# Designing a minibinder against a tail fiber protein

Our target is a tail fiber protein, with this sequence: MAKYLDLTGLKYFITKRIGKTDISKIGDGTCTGAISALNQSLGNKDWKQKTSTTTRKDWYRLSGDYIEEIGFISFNSIDISVGLGYTYYNKGQPYGLVLANKFSEIYTVQIQPMCNSTIMTSTIATIDVAKGVAKYWLGAATTGKFNLTIMYHVFGKK

Our starting binder is: QEFTAEAEIPKNGGPVLVVLRKPDGDVALHSNLEPGQPVTEEVESDGDTYEVEQERPSKNTVTVRVRKLN

Backbone model:
């Protein structure tokens, strides 16, 4: 006698081998369609690069409407020469960090200078969201010309 | 490829922010140029490699040269 899948057997298969969790809102709502949509969504959340040069690398990822961008940028001969209180700062105007991504809103910008030859600080001066530029001052306990790498982290909205 | 270059020259001295953008608008590189400090870098764009030379020969002058290497 040949066996076939009747309504009771189909319900058993669905319950025990597939499950009854509602996936109708994932992909096209089929098992293989939902798996495909989830796999694609996981790829969209992977870290991606826009810039990889000798002096700059960045990475970003998307999560819904949000962008997280990180990176590092190396600078040579940063001129620290202006005294203010107990510290020294760079002359003229703040340095610019040009973001790799376009943001509609920026919630945080963190900039950490890494310098082997002196203690260095950074202070965010302005953030121009439309231009994608964060301006920052560099300070040190002494004057001089320094090589450094800034490491940065930005979080905001698409 | 046709890059675009922008420079923000400070009124009160200090670094010049130079931004080089790829044709799609993405940042290829940026620099905070001090006077008398030329910078040369290699940039990859759309499978090609370019040499970018940035100079600040005077307080108010910035030159950016882009040359395809391959």
């Amino acid at each position: 006698m040949a066996k076939y899948l009747d309504l009771t057997g189909l319900k058993y298969f669905i319950t025990k081998r597939i499950g009854k969790t509602d996936i109708s809102k994932i992909g096209d709502g089929t098992c293989t369609g939902a798996i495909s949509a989830l796999n694609q969504s996981l790829g969209n959340k992977d870290w991606k690069q826009k810039t990889s040069t000798t002096t700059r690398k960045d990475w970003y990822r998307l999560s819904g409407d949000y962008i997280e961008e990180i990176g590092f940028i190396s600078f040579n001969s940063i001129d620290i020469s202006v005294g203010l209180g107990y510290t020294y700062y760079n002359k003229g105007q703040p340095y610019g960090l040009v973001l790799a991504n376009k943001f509609s809103e920026i919630y945080t910008v963190q900039i950490q200078p890494m310098c082997n030859s002196t203690i260095m600080t950074s202070t965010i001066a302005t953030i121009d969201v439309a231009k994608g530029v964060a301006k920052y001052w560099l300070g040190a306990a002494t004057t001089g010309k320094f090589n450094l790498t800034i490491m940065y982290h930005v979080f905001g909205k698409k | 490829q046709e890059f675009t270059a922008e420079a923000e020259i400070p009124k009160n001295g200090g670094p010049v922010l130079v931004v080089l953008r790829k044709p799609d608008g993405d940042v290829a590189l940026h620099s905070n140029l001090e006077p008398g400090q030329p910078v040369t870098e290699e940039v990859e764009s759309d499978g090609d490699t370019y040499e970018v030379e940035q100079e600040r020969p005077s307080k108010n002058t910035v030159t950016v040269r882009v040359r395809k290497l391959n």

Every structure and change in binding here comes from computation, and none is measured.

## The surface around target V98

We begin with V27L, in a binder loop where the valine's backbone hydrogen-bonds to target T51. Modeling suggests that the binder gains affinity with this substitution. Leucine packs against target V98 and A100, although binder L17 loses touch with target V133. The longer side chain probably reaches a hydrophobic patch that valine falls short of. We keep L27, and this becomes our working design.

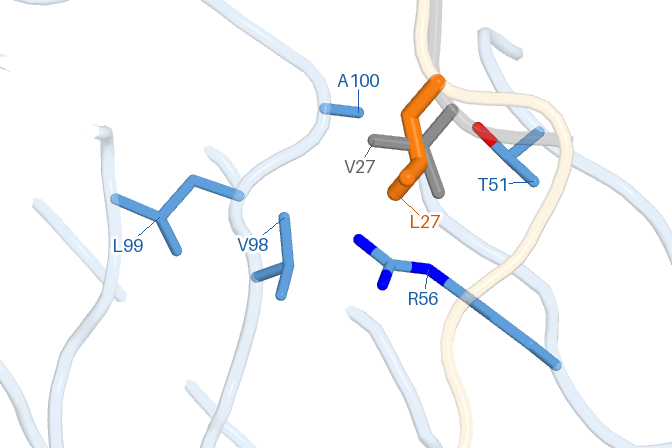
V27L near target T51, V98 and A100, with the old side chain in gray, the new one in orange and target residues in blue. Only one of the repeated predictions is pictured each time, with dashes for its possible hydrogen bonds; the description keeps to bonds found in a majority of the models.

## The threonine loop and the Q93–G96 stretch

Next comes E41D, on a binder strand where glutamate hydrogen-bonds to target T53 and T55. If we make it, predicted binding is comparable. Aspartate keeps those bonds, adds target T54 and reaches the backbone of that loop. Either acid seems to suit these hydroxyl-bearing threonines, and we stay with E41.

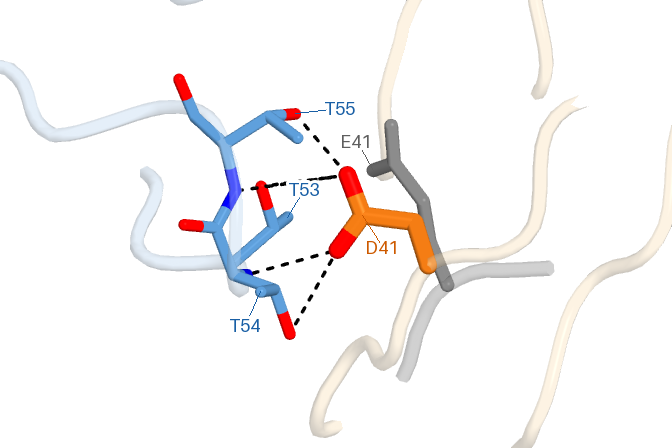
E41D beside target T53, T54 and T55.

Now take P15V with N32S. Binder P15 rests on target Y95 and makes a backbone hydrogen bond to Q93, while binder N32 touches Y95 and bonds to the backbone of target G96. The binder bearing both is predicted to stick far worse than the working design. Yet those contacts all survive, so they don't explain the loss. Proline's rigidity may matter, but we can't separate the substitutions, and we drop both.

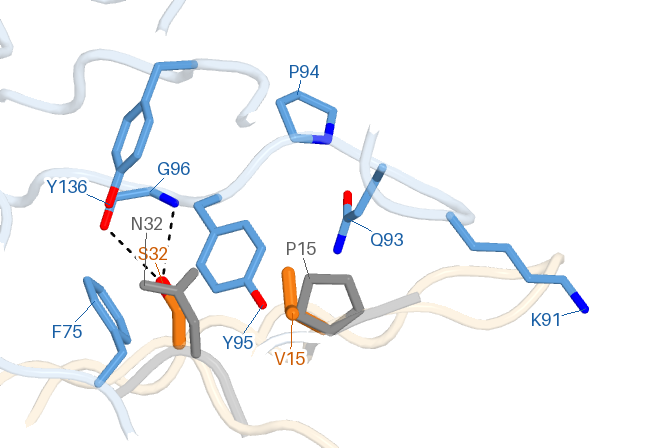
P15V and N32S near target Q93, Y95 and G96.

Consider P15A, K22P, E34F and V43T together. Binder P15 and E34 both meet target Y95, the glutamate through a hydrogen bond, while binder K22 and V43 only graze target K50 and T53. The predicted effect is a large reduction in binding, and no reliable bound structure emerges. Phenylalanine cannot make glutamate's hydrogen bond, and removing one proline while adding another could reshape the loops. Any of these may contribute, and none is kept.

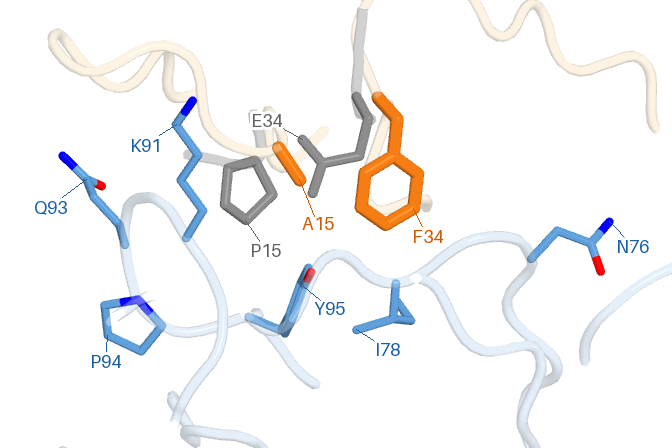
P15A and E34F near target Q93, P94 and Y95.

With P10L, we change a binder loop proline that leans on target Q93. This variant is expected to keep the affinity of the working design. Leucine leans on the same glutamine, and binder L17 regains target V133. Either nonpolar side chain apparently serves here, so we leave P10 in place.

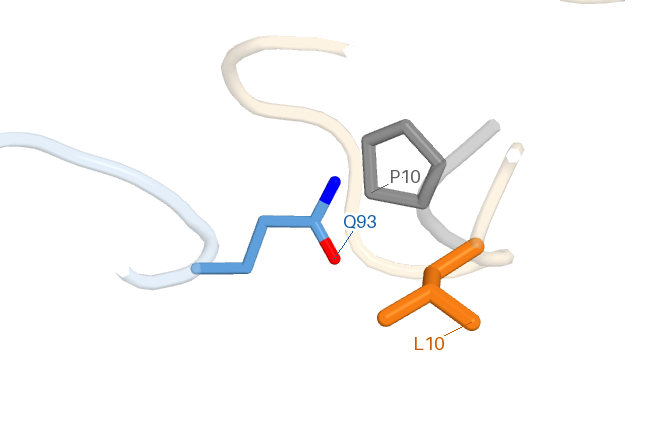
P10L beside target Q93.

## The G96–V98 strand and its neighbors

Let's pair L17I with N32Q. Binder L17 lies against target G96 and V98, and binder N32 bonds to the backbone of that same glycine. So, this variant versus the working design: it is predicted to bind far more weakly, and its placement becomes uncertain. Both substitutions preserve the chemistry, which suggests that branching or length matters on this strand. We can't tell which, and we take neither.

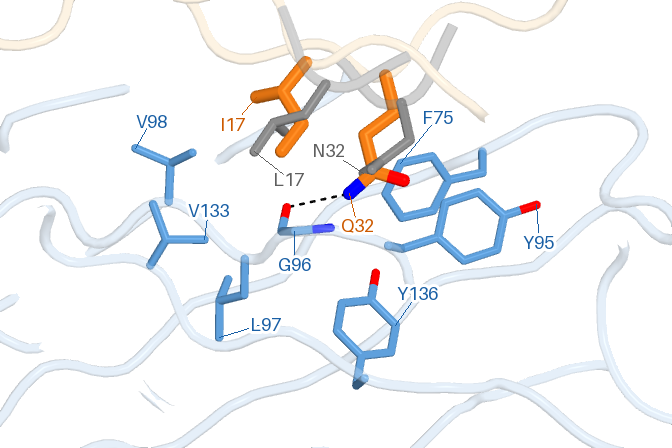
L17I and N32Q near target Y95, G96 and V98.

The next design combines L17N and L27W, replacing the binder leucines that share target V98. Modeling suggests that the binder loses much of its affinity, and it finds no convincing position on the target. Asparagine brings a polar group to a greasy contact, and tryptophan may be too bulky. Either could be responsible, and both leucines stay.

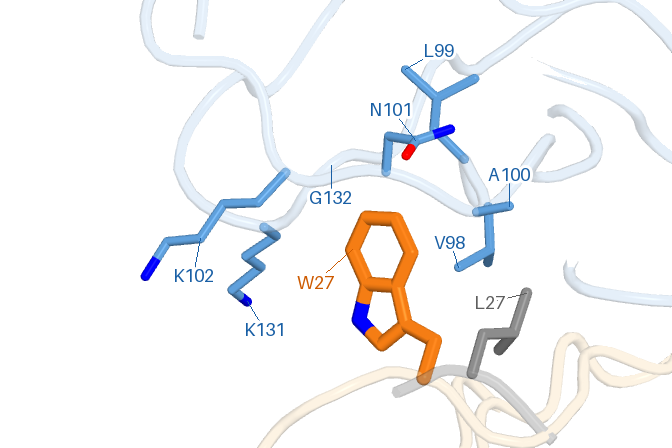
L27W near target V98, A100 and K131.

Now we try E8A, R21K, L27I and E42R. Binder E8 forms a salt bridge with target K135, R21 brushes target V98 and K131, L27 covers target V98 and A100, and E42 bonds through its backbone to target T54. With these substitutions, binding is likely to be far poorer. A8 and K21 make no lasting contact, and I27 keeps V98 but misses A100, while R42 still bonds to T54. Reduced packing and the removal of acids near a lysine-bearing surface are both plausible causes. We discard the set.

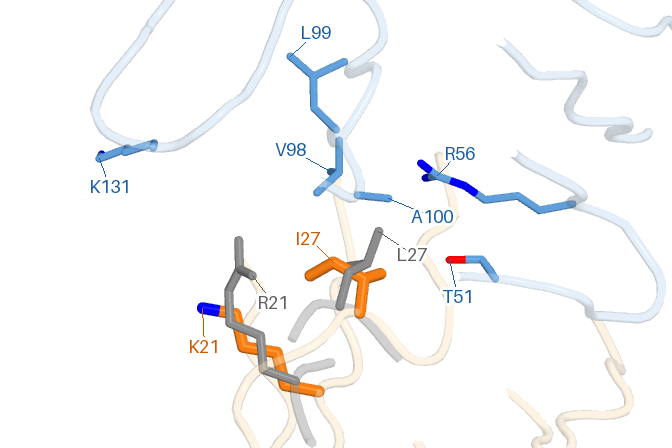
L27I and R21K near target V98, A100 and K131.

What about E42D alone, at the binder position whose backbone bonds to target T54? This binder is predicted to stick about as well as the working design. Aspartate only skims target T53 and T54, so that backbone bond seems dispensable here. We retain E42.

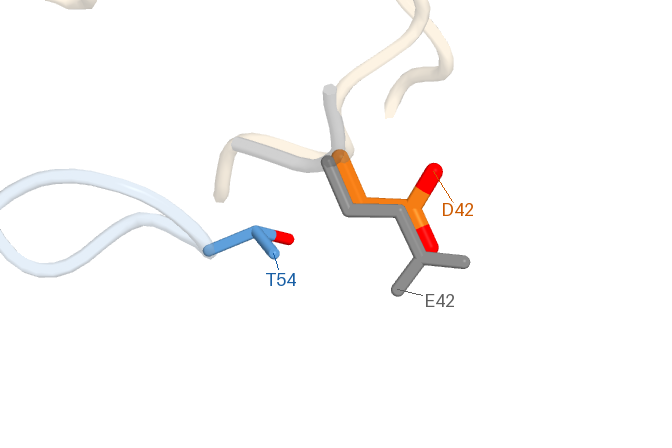
E42D beside target T54.

We move to G13T with H30L. Binder G13 sits just within reach of target G92 and Q93. Binder H30 hydrogen-bonds to target R56 and the G96 backbone, and packs against L97 and V98. The computed effect is a large reduction in binding, with no trustworthy complex. Leucine lacks histidine's polar atoms, and threonine may strain a loop built on glycine. The pairing leaves the cause open, and we keep neither.

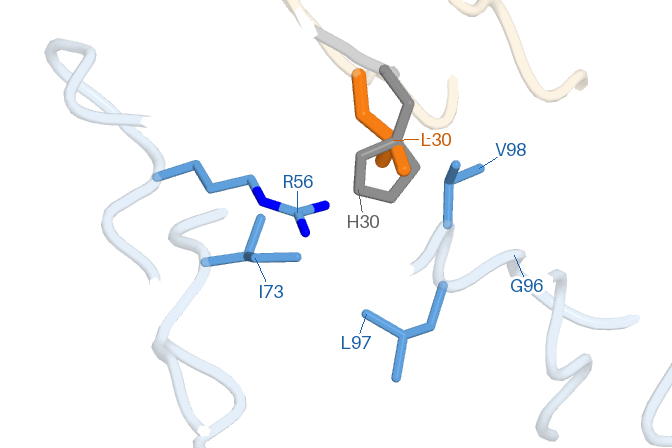
H30L near target R56, G96, L97 and V98.

Another design joins H30Q with K59E. The histidine has the contacts we just saw, and binder K59 has no regular partner on the target. This variant is predicted to gain affinity. Glutamine packs on target V98 and hydrogen-bonds to its backbone, in place of the bonds to R56 and G96, while E59 stays clear. A flexible amide may fit this strand well, though the charge reversal could also help at a distance. Both join the working design.

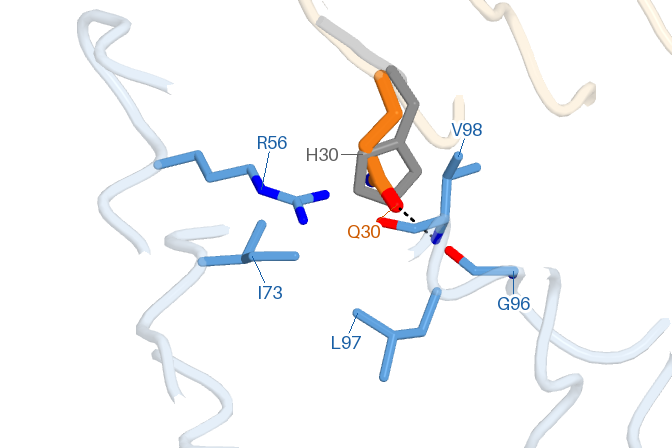
H30Q near target R56, G96 and V98.

## The rim and the threonine loop

Here we combine P10H, L17Q, D26Y and E41S. Binder P10 touches target Q93, L17 covers target G96 and V98, D26 forms a salt bridge with target K50, and E41 bonds to the target's threonine loop. Set against the working design, the variant is predicted to bind far more weakly, without a dependable pose. It removes acidic partners and makes a hydrophobic contact polar, so several things could be at fault. We carry none forward.

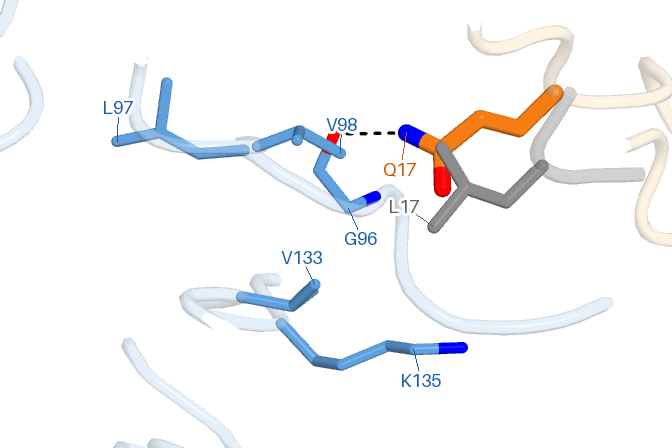
L17Q near target G96, V98 and V133.

N12D changes a binder loop residue that scarcely meets target G92. Modeling suggests that the binder retains its affinity. Aspartate skims target K91 and G92 but forms no salt bridge, which may be why the charge adds little. The working design is unchanged.

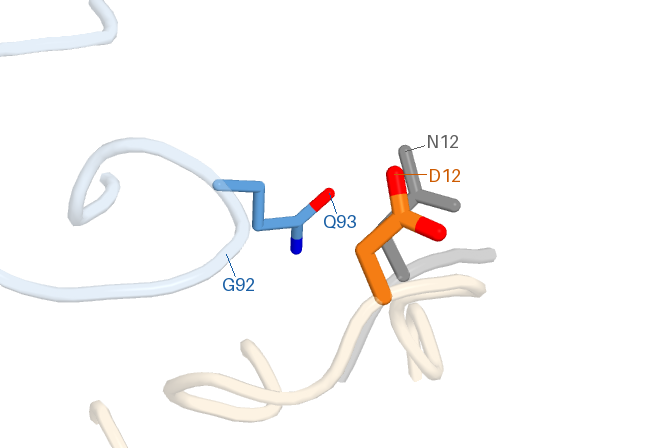
N12D near target G92 and Q93.

Now put E34Y with E41D. Binder E34 packs against and hydrogen-bonds to target Y95, and binder E41 engages target T53 through T55. If we make both, binding is likely to be poorer. Y34 keeps both kinds of contact with Y95. D41 bonds to T54 and T55 but not T53, and binder E42 loses its bonds to T54. Since E41D alone was neutral earlier, we might suspect the tyrosine or the combination, though the background has since changed. We set the pair aside.

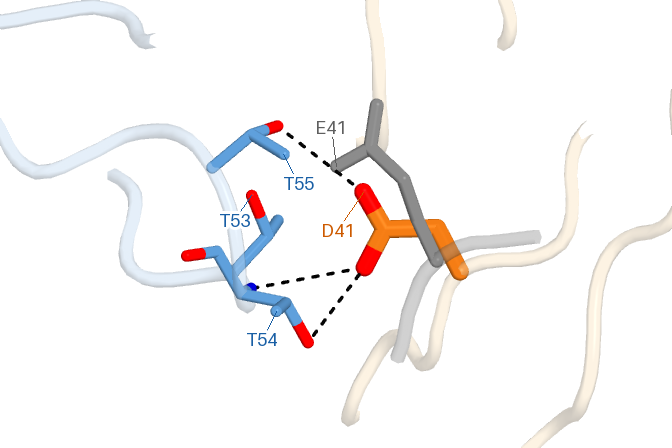
E41D beside target T53, T54 and T55.

Next we group N12D, L29T, S31A and E41D. Binder N12 and L29 lightly touch target G92 and T53 respectively, S31 has no consistent contact, and E41 holds the threonine loop. The binder bearing these is predicted to stick better than the working design.

D41 bonds to the side chains of target T53 and T55 and the backbone of T54 and T55. D12 and T29 remain marginal, and A31 makes no steady contact. Elsewhere, binder L27 and Q30 both reach target R56, and Q30 packs on target I73, while binder E8 loses its salt bridge and N32 loses target F75. N12D and E41D were each neutral alone, so perhaps the smaller residues flanking Q30 let its strand settle. No design isolates that idea, and we keep all four.

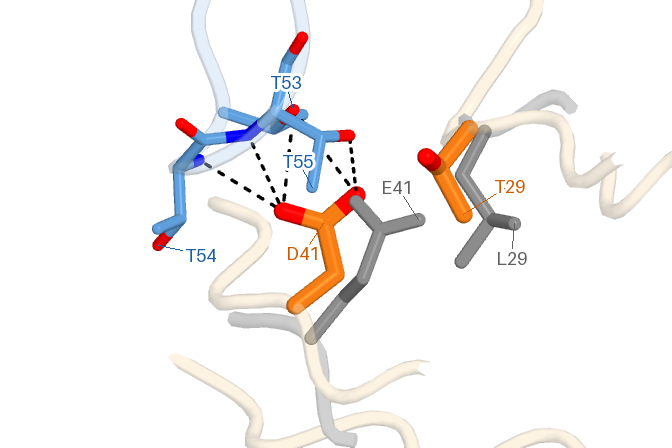
E41D and L29T near target T53, T54 and T55.

## The binder's outer positions and its contact strands

Q54M sits on a binder strand with no stable contact to the target. Its predicted effect on binding is neutral. Methionine finds no partner either, as we might expect this far from the interface, and Q54 stays.

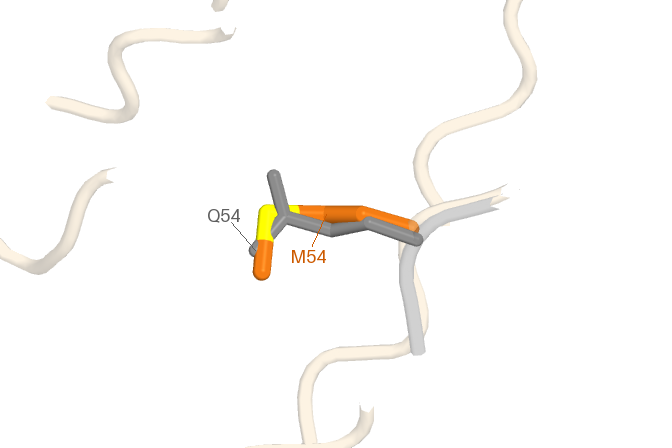
Q54M, with no target residue close enough to draw.

Then come L17R, D26M, N32Q and E42Y. Binder L17 and N32 meet the target strand around G96, D26 pairs with target K50, and E42's backbone bonds to target T54. This variant is expected to lose much of its affinity, and its binding mode is unresolved. Arginine puts a charge against a hydrophobic patch, methionine cannot form the salt bridge, and glutamine may overshoot the G96 backbone. We can't apportion the loss, and we drop the set.

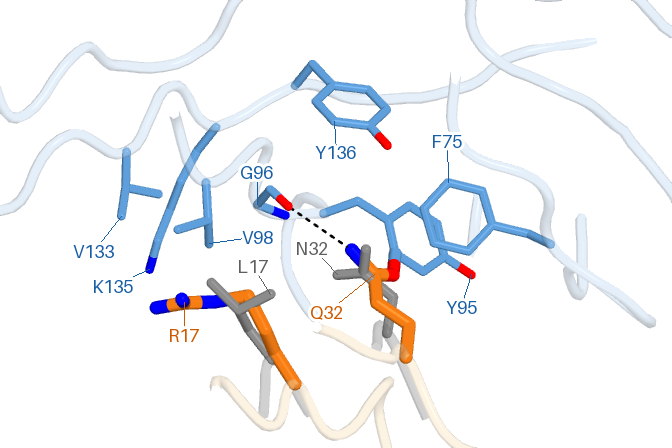
L17R and N32Q near target Y95, G96 and V98.

E2L lies near the binder's N-terminus, where glutamate makes no persistent contact. So, this variant versus the working design: they are predicted to bind about the same. Leucine also stays away from the target, which probably explains the result, and we retain E2.

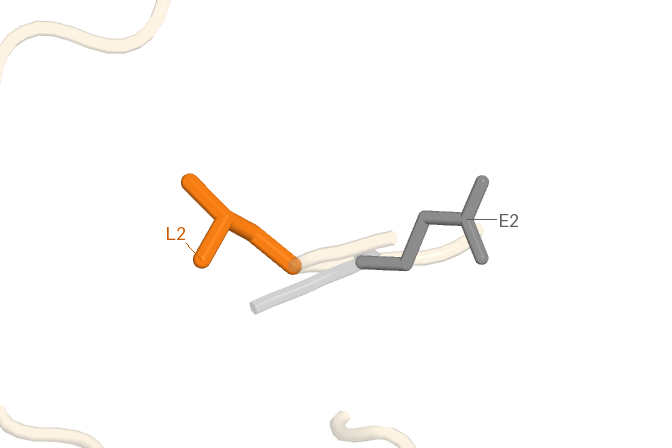
E2L, with no target residue close enough to draw.

## What this target wants

Our best design carries N12D, V27L, L29T, H30Q, S31A, E41D and K59E. It is predicted to bind far better than the starting binder, and its modeled interface is a confident one.

Its sequence is: QEFTAEAEIPKDGGPVLVVLRKPDGDLATQANLEPGQPVTDEVESDGDTYEVEQERPSENTVTVRVRKLN

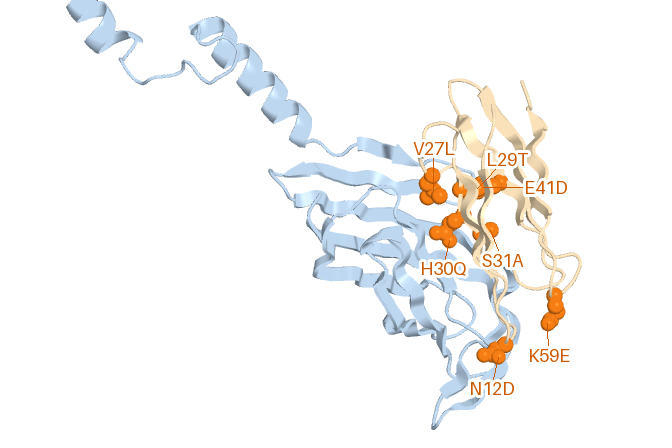
The final complex, with the target in pale blue, the binder in pale orange and side chains that differ from the start as orange spheres.

The predictions favor aliphatic side chains around target V98, supplied by binder L17, V19 and L27. Leucine at 27 is the only gain traced to a single substitution. Beside this cluster, they favor amides that can bond to the target's backbone: binder Q30 reaches G96 and V98 as well as the R56 side chain, and binder N32 reaches G96.

Around that center, the favored design rests binder P15 and E34 on target Y95 and pairs binder D26 with target K50. An acid at binder position 41, either glutamate or aspartate, suits the threonine loop. Binder positions 2, 10, 12, 42 and 54 each tolerate the single substitution tried there.

The predictions argue against polar or charged residues at binder position 17, and against tryptophan at 27 or leucine at 30. They also urge caution with aromatics at 34 and with replacing P15, L17 or N32 even by similar residues. Those warnings all come from combined substitutions, so they point to risks without fixing the cause on any one residue.